An arginine projecting from a helix was the landmark of this site on a BLUF domain-containing protein from an unclassified Paracoccus. Aromatic and acidic side chains of an antibody Fv gathered around it, while others reached a neighbouring loop and helix. All structures and binding effects described here were computed, and none was measured at the bench.

Target sequence: MECAFLLYKSRTGVQPRSAECSDILASARRRNEELHLSGYLHLEDGQFYQWLEGPEAALNQVAALIEADPRHYDMTYLWRGTQPQRMFGDWHMGFGSADPGTLFDWVVRSGVTVGDVAGFARGLLGFMLAGARQQQG

Starting Fv: VH: QVQLQQSAAELARPGASVKMSCKASGYTFTEHFMHWVKQRPGQGLEWIGYIDPSTGYTEYNQNFKDKTTLTADKSSSTAYMQLNSLTSEDSAVYYCARPDPENKRDYWGQGTLVTVSA VL: DIVLTQSPASLAVSLGQRATISCRASESLLWNGVNYLNWFQQTPGQPPKLLIYGASKLASGVPARFSGSGSGTDFSLNIHPMEEDDTAMYFCQQALDYPMTFGGGTKLEIK

Folding the sequences together gives this model.
């Protein structure tokens, strides 16, 4: 069965170690477990970047909730589609944060040129996958 | 010990196709882009393109778009490049290369020599 | 395509002296505060190796005798003091726009 996915970015005032961030993660993990979703949330320089994947109907339902969430704004979808299998199957919601510029350096150093939106989205996925792996070990 | 092990040298005739491999080890193959670079004897370097192994997404130098096909096999951690409709201008060493943004370095394979001869 | 012009094509430098290689881009490589210019070293029979990224930042494991400078269209690679192991070809490379392109190379050797 194919797995739907989405990737977005948004702006936020939420801080990585705040109670508000912990609440976001806790509710996302509970919701994702119930709906059979998995993903990864990255917070850097006042921006959320999130990958979510799973059953299409559930994913669309959660996307609507995320779009309405007042804890962030200026939401932009970077990539949506379907894929053969999950990327984050053991994670109801992984989480990482980094100093400003960390993600940008990763993506640029991967060979993504200015204006390559598709390359940025793929570089961001690789960054999140590496982050998840490092937390497991 | 990140390693990129490329396939053996190829001798081919004009008009043929060759497919070379780049086997990755020592890191998670799907986390990083794989680039390909051409170097003709005594000449500079030309960027061919990259592939994202996690999704199969590719970007090509337009000069190589009709000449080359980049693929990846996640299960074997191997990237492939196929060259089609070979001419003598395709005689070169072909490198695979993996940027490593986190560690501020890069890794290159040893190169695959392709010789096109009638 | 962005053309990178290196000079000189060949350079011989005495041990312990300064080697300077220049790279000029046909368009500015500065975008949003970052210069998309890299330098590579290639010793005979070996693949290229990243030396400098972002015009001036040393790659991991690269000795401090290597340095990069410049911005926009004019860039330089400096090696001081010159050592035997530095005999190689040197290439600049831009990563601002596709296709990513390389300079024609500079052959550096001990005088």
């Amino acid at each position: 069965m194919e797995c739907a996915f989405l990737l977005y970015k948004s702006r936020t005032g939420v801080q990585p170690r705040s109670a508000e961030c912990s609440d976001i993660l806790a509710s996302a993990r509970r919701r994702n477990e119930e709906l059979h979703l998995s993903g990864y949330l990255h917070l850097e320089d006042g921006q959320f970047y999130q990958w979510l994947e799973g059953p299409e109907a559930a994913l669309n339902q959660v996307a609507a909730l995320i779009e309405a969430d007042p804890r962030h704004y200026d939401m932009t979808y970077l990539w949506r589609g379907t894929q053969p299998q999950r990327m984050f199957g053991d994670w109801h919601m992984g989480f990482g944060s980094a100093d400003p510029g960390t993600l940008f350096d990763w993506v640029v150093r991967s060979g993504v040129t200015v204006g390559d939106v598709a390359g940025f989205a793929r570089g961001l996925l690789g960054f999140m996958l590496a982050g998840a792996r490092q937390q497991q070990g | 010990q990140v390693q990129l092990q490329q396939s053996a040298a190829e001798l081919a005739r004009p008009g043929a196709s060759v497919k070379m491999s780049c086997k990755a080890s020592g890191y998670t193959f799907t986390e990083h882009f794989m680039h390909w670079v051409k170097q003709r004897p005594g000449q500079g370097l030309e960027w061919i393109g990259y592939i994202d192994p996690s999704t199969g997404y590719t970007e090509y130098n337009q000069n190589f778009k009709d000449k080359t096909t980049l693929t990846a096999d996640k299960s074997s951690s191997t990237a492939y490049m196929q060259l089609n409709s070979l001419t003598s201008e395709d005689s070169a060493v072909y490198y695979c290369a993996r940027p490593d943004p986190e560690n501020k370095r890069d890794y290159w394979g040893q190169g695959t020599l392709v010789t096109v001869s009638a | 395509d962005i053309v990178l012009t290196q000079s000189p094509a060949s350079l011989a430098v005495s041990l312990g002296q300064r080697a300077t290689i220049s790279c000029r881009a046909s368009e500015s490589l500065l975008w949003n505060g970052v210069n998309y210019l890299n330098w590579f070293q290639q010793t005979p029979g070996q693949p290229p190796k990243l030396l400098i990224y972002g015009a001036s930042k040393l790659a991991s494991g690269v000795p401090a005798r290597f340095s990069g400078s410049g911005s926009g269209t004019d860039f330089s690679l400096n090696i001081h003091p010159m050592e035997e192991d530095d005999t190689a070809m040197y290439f600049c490379q831009q990563a601002l726009d596709y296709p990513m392109t390389f300079g024609g190379g500079t052959k550096l050797e001990i005088k």

Antibody residues carry H: for the heavy chain or L: for the light chain, and target residues have no prefix. Numbering runs sequentially along each chain.

Round 1 tested L:Trp31→Tyr + L:Asn32→Arg in CDR-L1, and recognition of the target was predicted to improve. The tyrosine kept the tryptophan's contact with Val114 and added Phe104. Where the asparagine had no consistent partner, the arginine lay against Phe104 and formed a salt bridge with Asp45, although it also approached the positive Arg11. Better coverage of Phe104 may have helped, but neither swap was tested alone. The pair became the current lead.

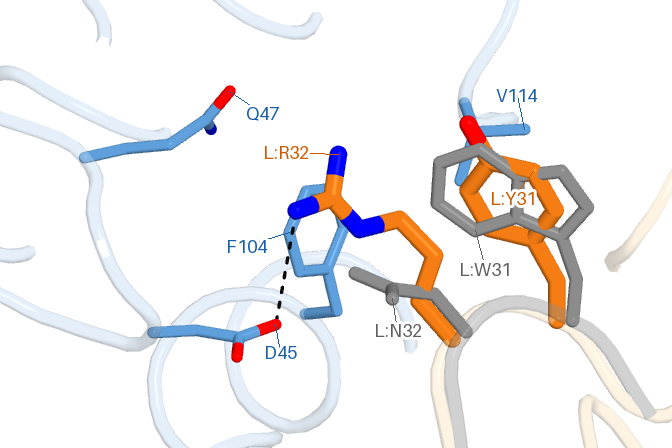
L:Trp31→Tyr + L:Asn32→Arg near Asp45, Gln47, Phe104 and Val114, with the old side chains overlaid in gray, the new ones in orange and the target in blue. Here and below, any dashes link polar atoms that lie close in one sampled model; the discussion ignores those that don't recur across predictions.

In round 2, the framework swap L:Tyr53→Thr left the Fv a weaker predicted binder than the current lead. Both side chains touched Arg109, but a short threonine probably could not match the broad face that an aromatic ring offers an arginine. The tyrosine stayed.

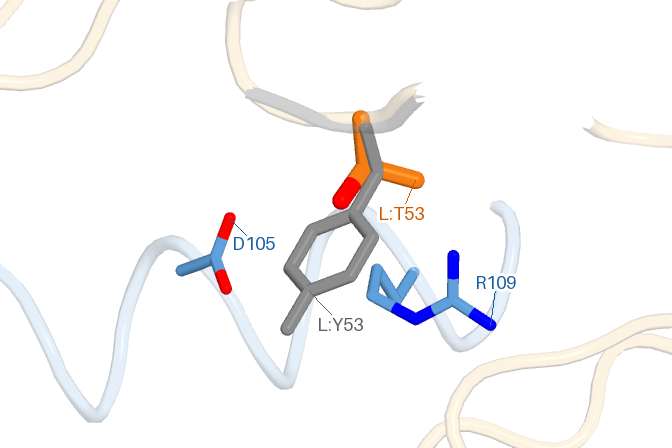
L:Tyr53→Thr beside Asp105 and Arg109.

Round 3, L:Asp97→Phe in CDR-L3, weakened modelled binding. The aspartate had only grazed Thr113, whereas the ring settled against Val114. Elsewhere, however, the salt bridge from H:Asp52 to Arg122 and some heavy-chain packing disappeared, perhaps outweighing the gains. The swap was dropped.

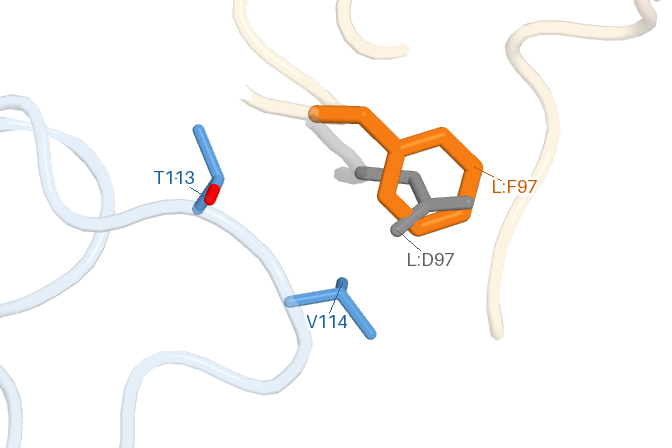
L:Asp97→Phe beside Thr113 and Val114.

With H:His35→Leu + H:Tyr50→Asp in round 4, recognition was expected to deteriorate sharply. In CDR-H1, leucine still touched Gly111 but lost the histidine's hydrogen bond to its backbone. In CDR-H2, aspartate gave up the tyrosine's packing against Val112 and its hydrogen bond to Asp116. Either change could have been responsible, and neither was kept.

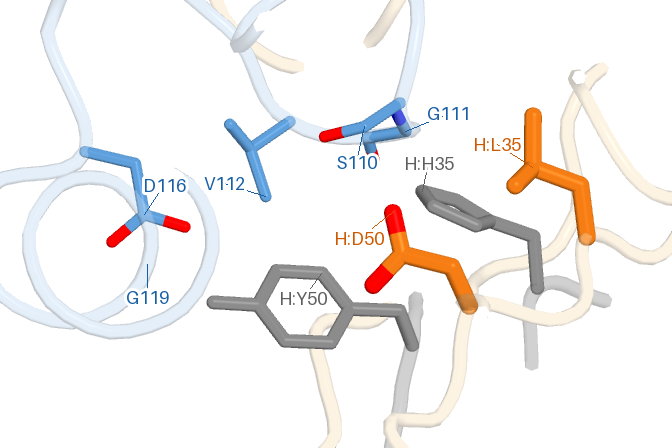
H:His35→Leu + H:Tyr50→Asp around Gly111, Val112 and Asp116.

The round 5 swap, H:Phe33→Trp in CDR-H1, produced a much weaker predicted binder. Phenylalanine had nestled among Val112, Gly119 and Arg122. With tryptophan the complex could not be placed reliably, so crowding by the larger ring was only a possible explanation. The current lead stood.

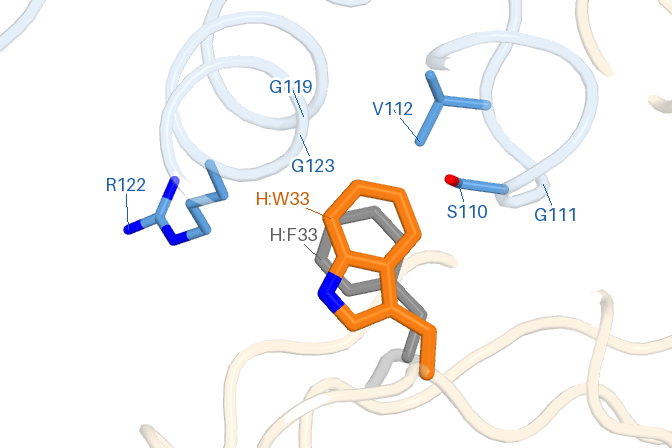
H:Phe33→Trp with Val112, Gly119, Arg122 and their neighbours.

Round 6, L:Leu96→Tyr in CDR-L3, strengthened computed binding. Leucine had merely brushed Thr113 and Val114 in the current lead. Tyrosine rested against Val114, and the two residues shared a backbone hydrogen bond. Since leucine had made that bond in the starting design, the ring probably steadied an arrangement already within reach. The swap was carried forward.

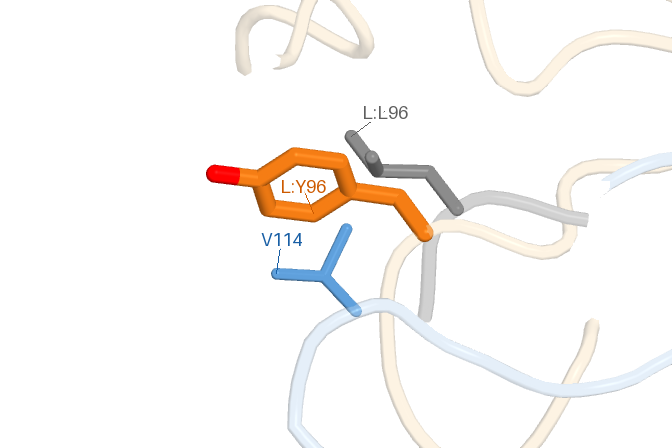
L:Leu96→Tyr next to Val114.

With L:Arg32→His in round 7, recognition was predicted to continue essentially unaltered. Histidine retained the contact with Phe104 but lost the arginine's bonds to Asp45 and its contact with Gln47. This suggested that the salt bridge added little, as often happens when water competes for charged groups. The current lead kept its arginine.

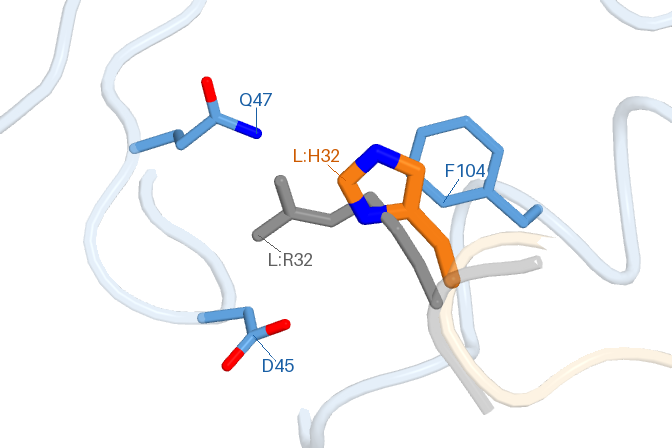
L:Arg32→His near Asp45, Gln47 and Phe104.

Making H:Glu102→Asp in CDR-H3 in round 8 left a much weaker binder in the model. Glutamate had lain against Trp106 and Ala130 while forming a salt bridge with Arg133. Aspartate touched and hydrogen-bonded to Trp106 but no longer met the other two. With the charge unchanged, shorter reach was the likely cause, and glutamate was retained.

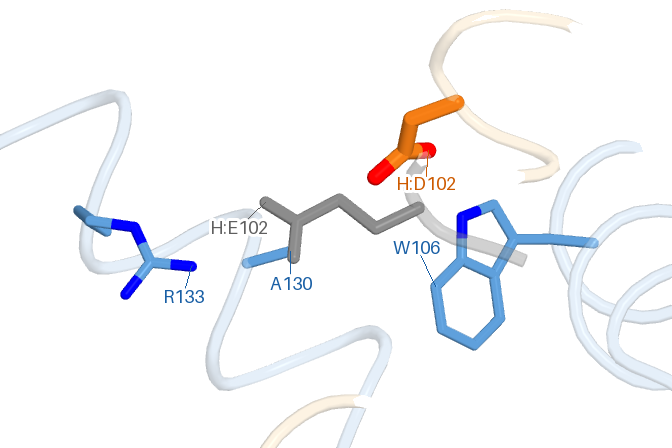
H:Glu102→Asp among Trp106, Ala130 and Arg133.

Round 9, L:Met100→Asn in CDR-L3, weakened predicted binding. Methionine had stretched along Gly111, Val112 and Thr113, while asparagine offered a hydrogen bond to the Gly111 backbone. That bond apparently did not repay the loss of flexible, nonpolar packing, and methionine stayed.

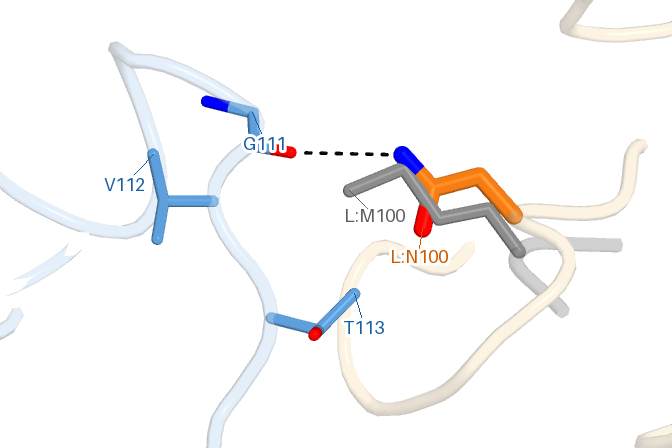
L:Met100→Asn along Gly111, Val112 and Thr113.

When L:Tyr98→Asn was made in CDR-L3 in round 10, recognition was expected to improve. Tyrosine had contacted Thr113 and hydrogen-bonded to Asp116, yet asparagine hardly reached Thr113, so the local contacts did not explain the gain. The smaller residue may have let the heavy chain settle differently: H:His35 now bonded to the Ser110 backbone, and H:Tyr57 met Arg122. This became the current lead.

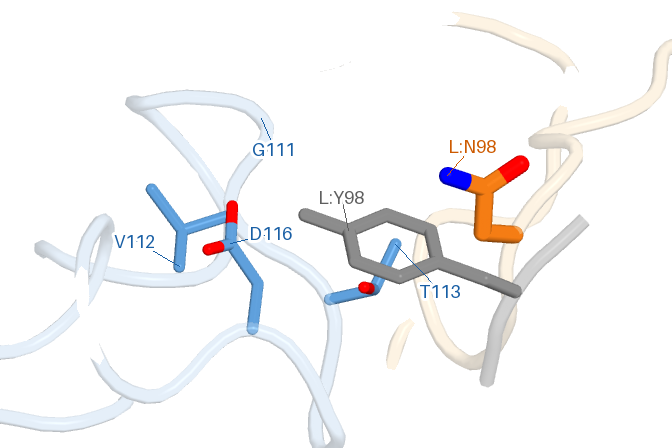
L:Tyr98→Asn near Gly111, Val112, Thr113 and Asp116.

In round 11, L:Tyr36→Asp in CDR-L1 left the Fv a weaker computed binder. The ring had covered Val108 and Val114, whereas aspartate only skimmed Val108. A short, charged group was presumably a poor partner for this hydrophobic patch, and the swap was discarded.

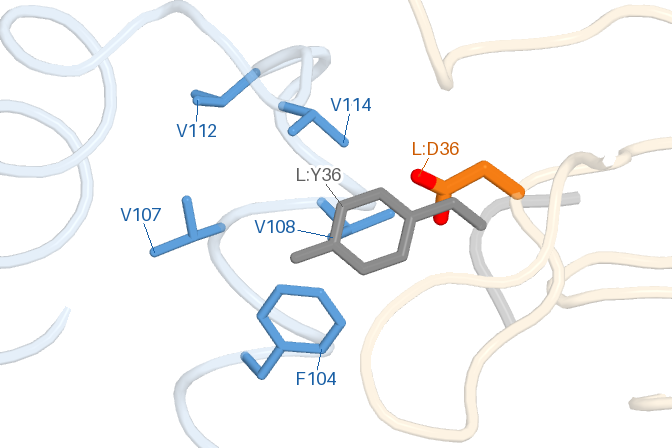
L:Tyr36→Asp facing Phe104, Val108, Val114 and nearby valines.

Round 12, H:Phe33→Val + L:Asn98→Leu, greatly weakened modelled binding. Valine lost the ring's packing against Val112 and scarcely reached Arg122, while leucine gained contacts with Thr113 and Asp116. Losing the phenylalanine was a plausible cause, though the paired swaps could not establish it. Both were set aside.

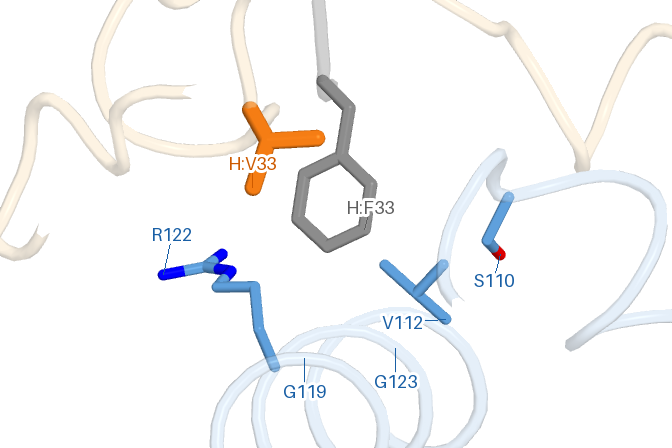
H:Phe33→Val amid Ser110, Val112, Gly119, Arg122 and Gly123.

With H:Tyr50→Trp in round 13, recognition was predicted to improve. The tyrosine's hydrogen bond to Asp116 gave way to one with the Gly111 backbone, and the indole lay against Gly119. Glycines leave the backbone accessible, which may suit a broad ring bearing its own hydrogen-bond donor. Elsewhere, H:Glu31 gained contact with Leu129 and Ala130, and H:His32 with Trp106. The swap joined the current lead.

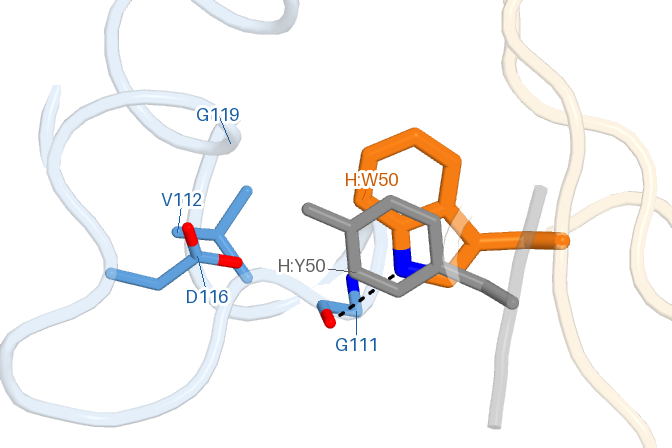
H:Tyr50→Trp near Gly111, Val112, Asp116 and Gly119.

The round 14 swap, H:His35→Ser, gave a weaker predicted binder. Histidine had hydrogen-bonded to the Ser110 backbone, but serine made only glancing contact with Gly111. Together with the earlier leucine, this suggested a need for both polarity and reach. Histidine remained.

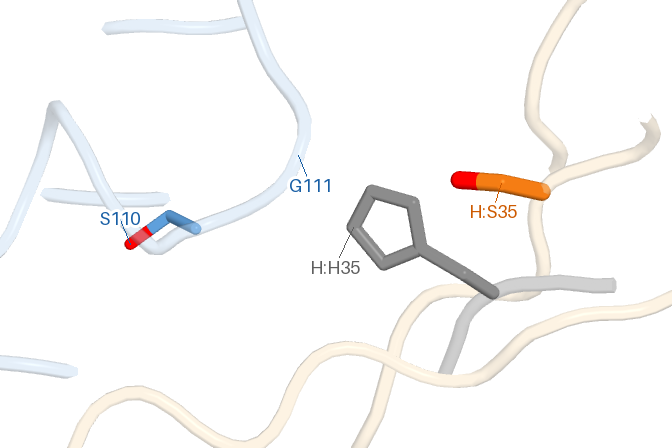
H:His35→Ser beside Ser110 and Gly111.

Round 15, H:Tyr57→Asn in CDR-H2, greatly weakened computed binding. Tyrosine had leaned on Ala118 and Arg122, while asparagine found no lasting partner. The ring probably supplied a surface against this helix that a small amide could not, and the current lead was unchanged.

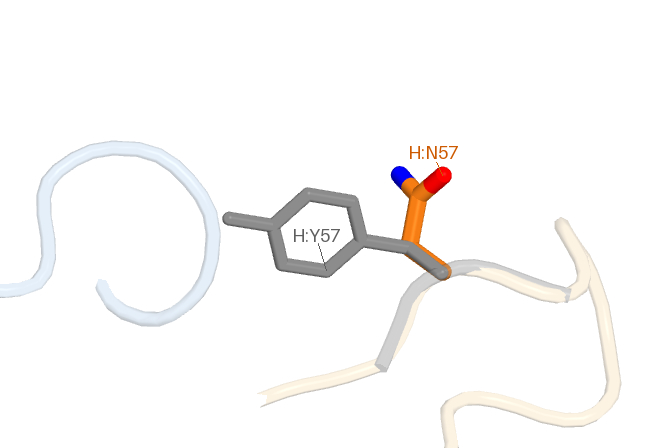
H:Tyr57→Asn, with the old binder overlaid on the new pose and no target residue near enough to draw.

The best design overall was the one from round 13, carrying L:Trp31→Tyr + L:Asn32→Arg + L:Leu96→Tyr + L:Tyr98→Asn + H:Tyr50→Trp. It was predicted to bind far better than the starting Fv, with a confidently modelled interface.

Final Fv: VH: QVQLQQSAAELARPGASVKMSCKASGYTFTEHFMHWVKQRPGQGLEWIGWIDPSTGYTEYNQNFKDKTTLTADKSSSTAYMQLNSLTSEDSAVYYCARPDPENKRDYWGQGTLVTVSA VL: DIVLTQSPASLAVSLGQRATISCRASESLLYRGVNYLNWFQQTPGQPPKLLIYGASKLASGVPARFSGSGSGTDFSLNIHPMEEDDTAMYFCQQAYDNPMTFGGGTKLEIK

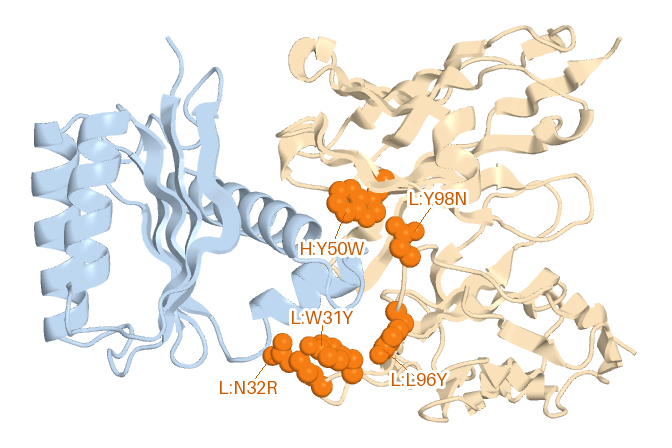
The final complex, with the target in pale blue, the binder in pale orange and the changed side chains as orange spheres.

Taken together, the predictions favored aromatic cover for the helix bearing Gly119 and Arg122, supplied by H:Phe33, H:Trp50 and H:Tyr57. They also favored tyrosines on the light chain: L:Tyr36 and L:Tyr96 at the hydrophobic patch around Val114, and L:Tyr53 against Arg109. L:Tyr31 was favored as part of a pair with L:Arg32, where histidine served about equally well. The backbone around Ser110 and Gly111 suited hydrogen bonds from H:His35 and H:Trp50, with nonpolar packing from L:Met100. The helix bearing Arg133 and Gln134 appeared to need the full reach of H:Glu102, while the small L:Asn98 was preferred to tyrosine.

The changes to avoid, by these predictions, were shortening the polar side chains that reached the target, replacing the main packing residues with small polar ones, putting a bulky ring in place of L:Asp97, and making H:Phe33 larger or, less certainly, smaller.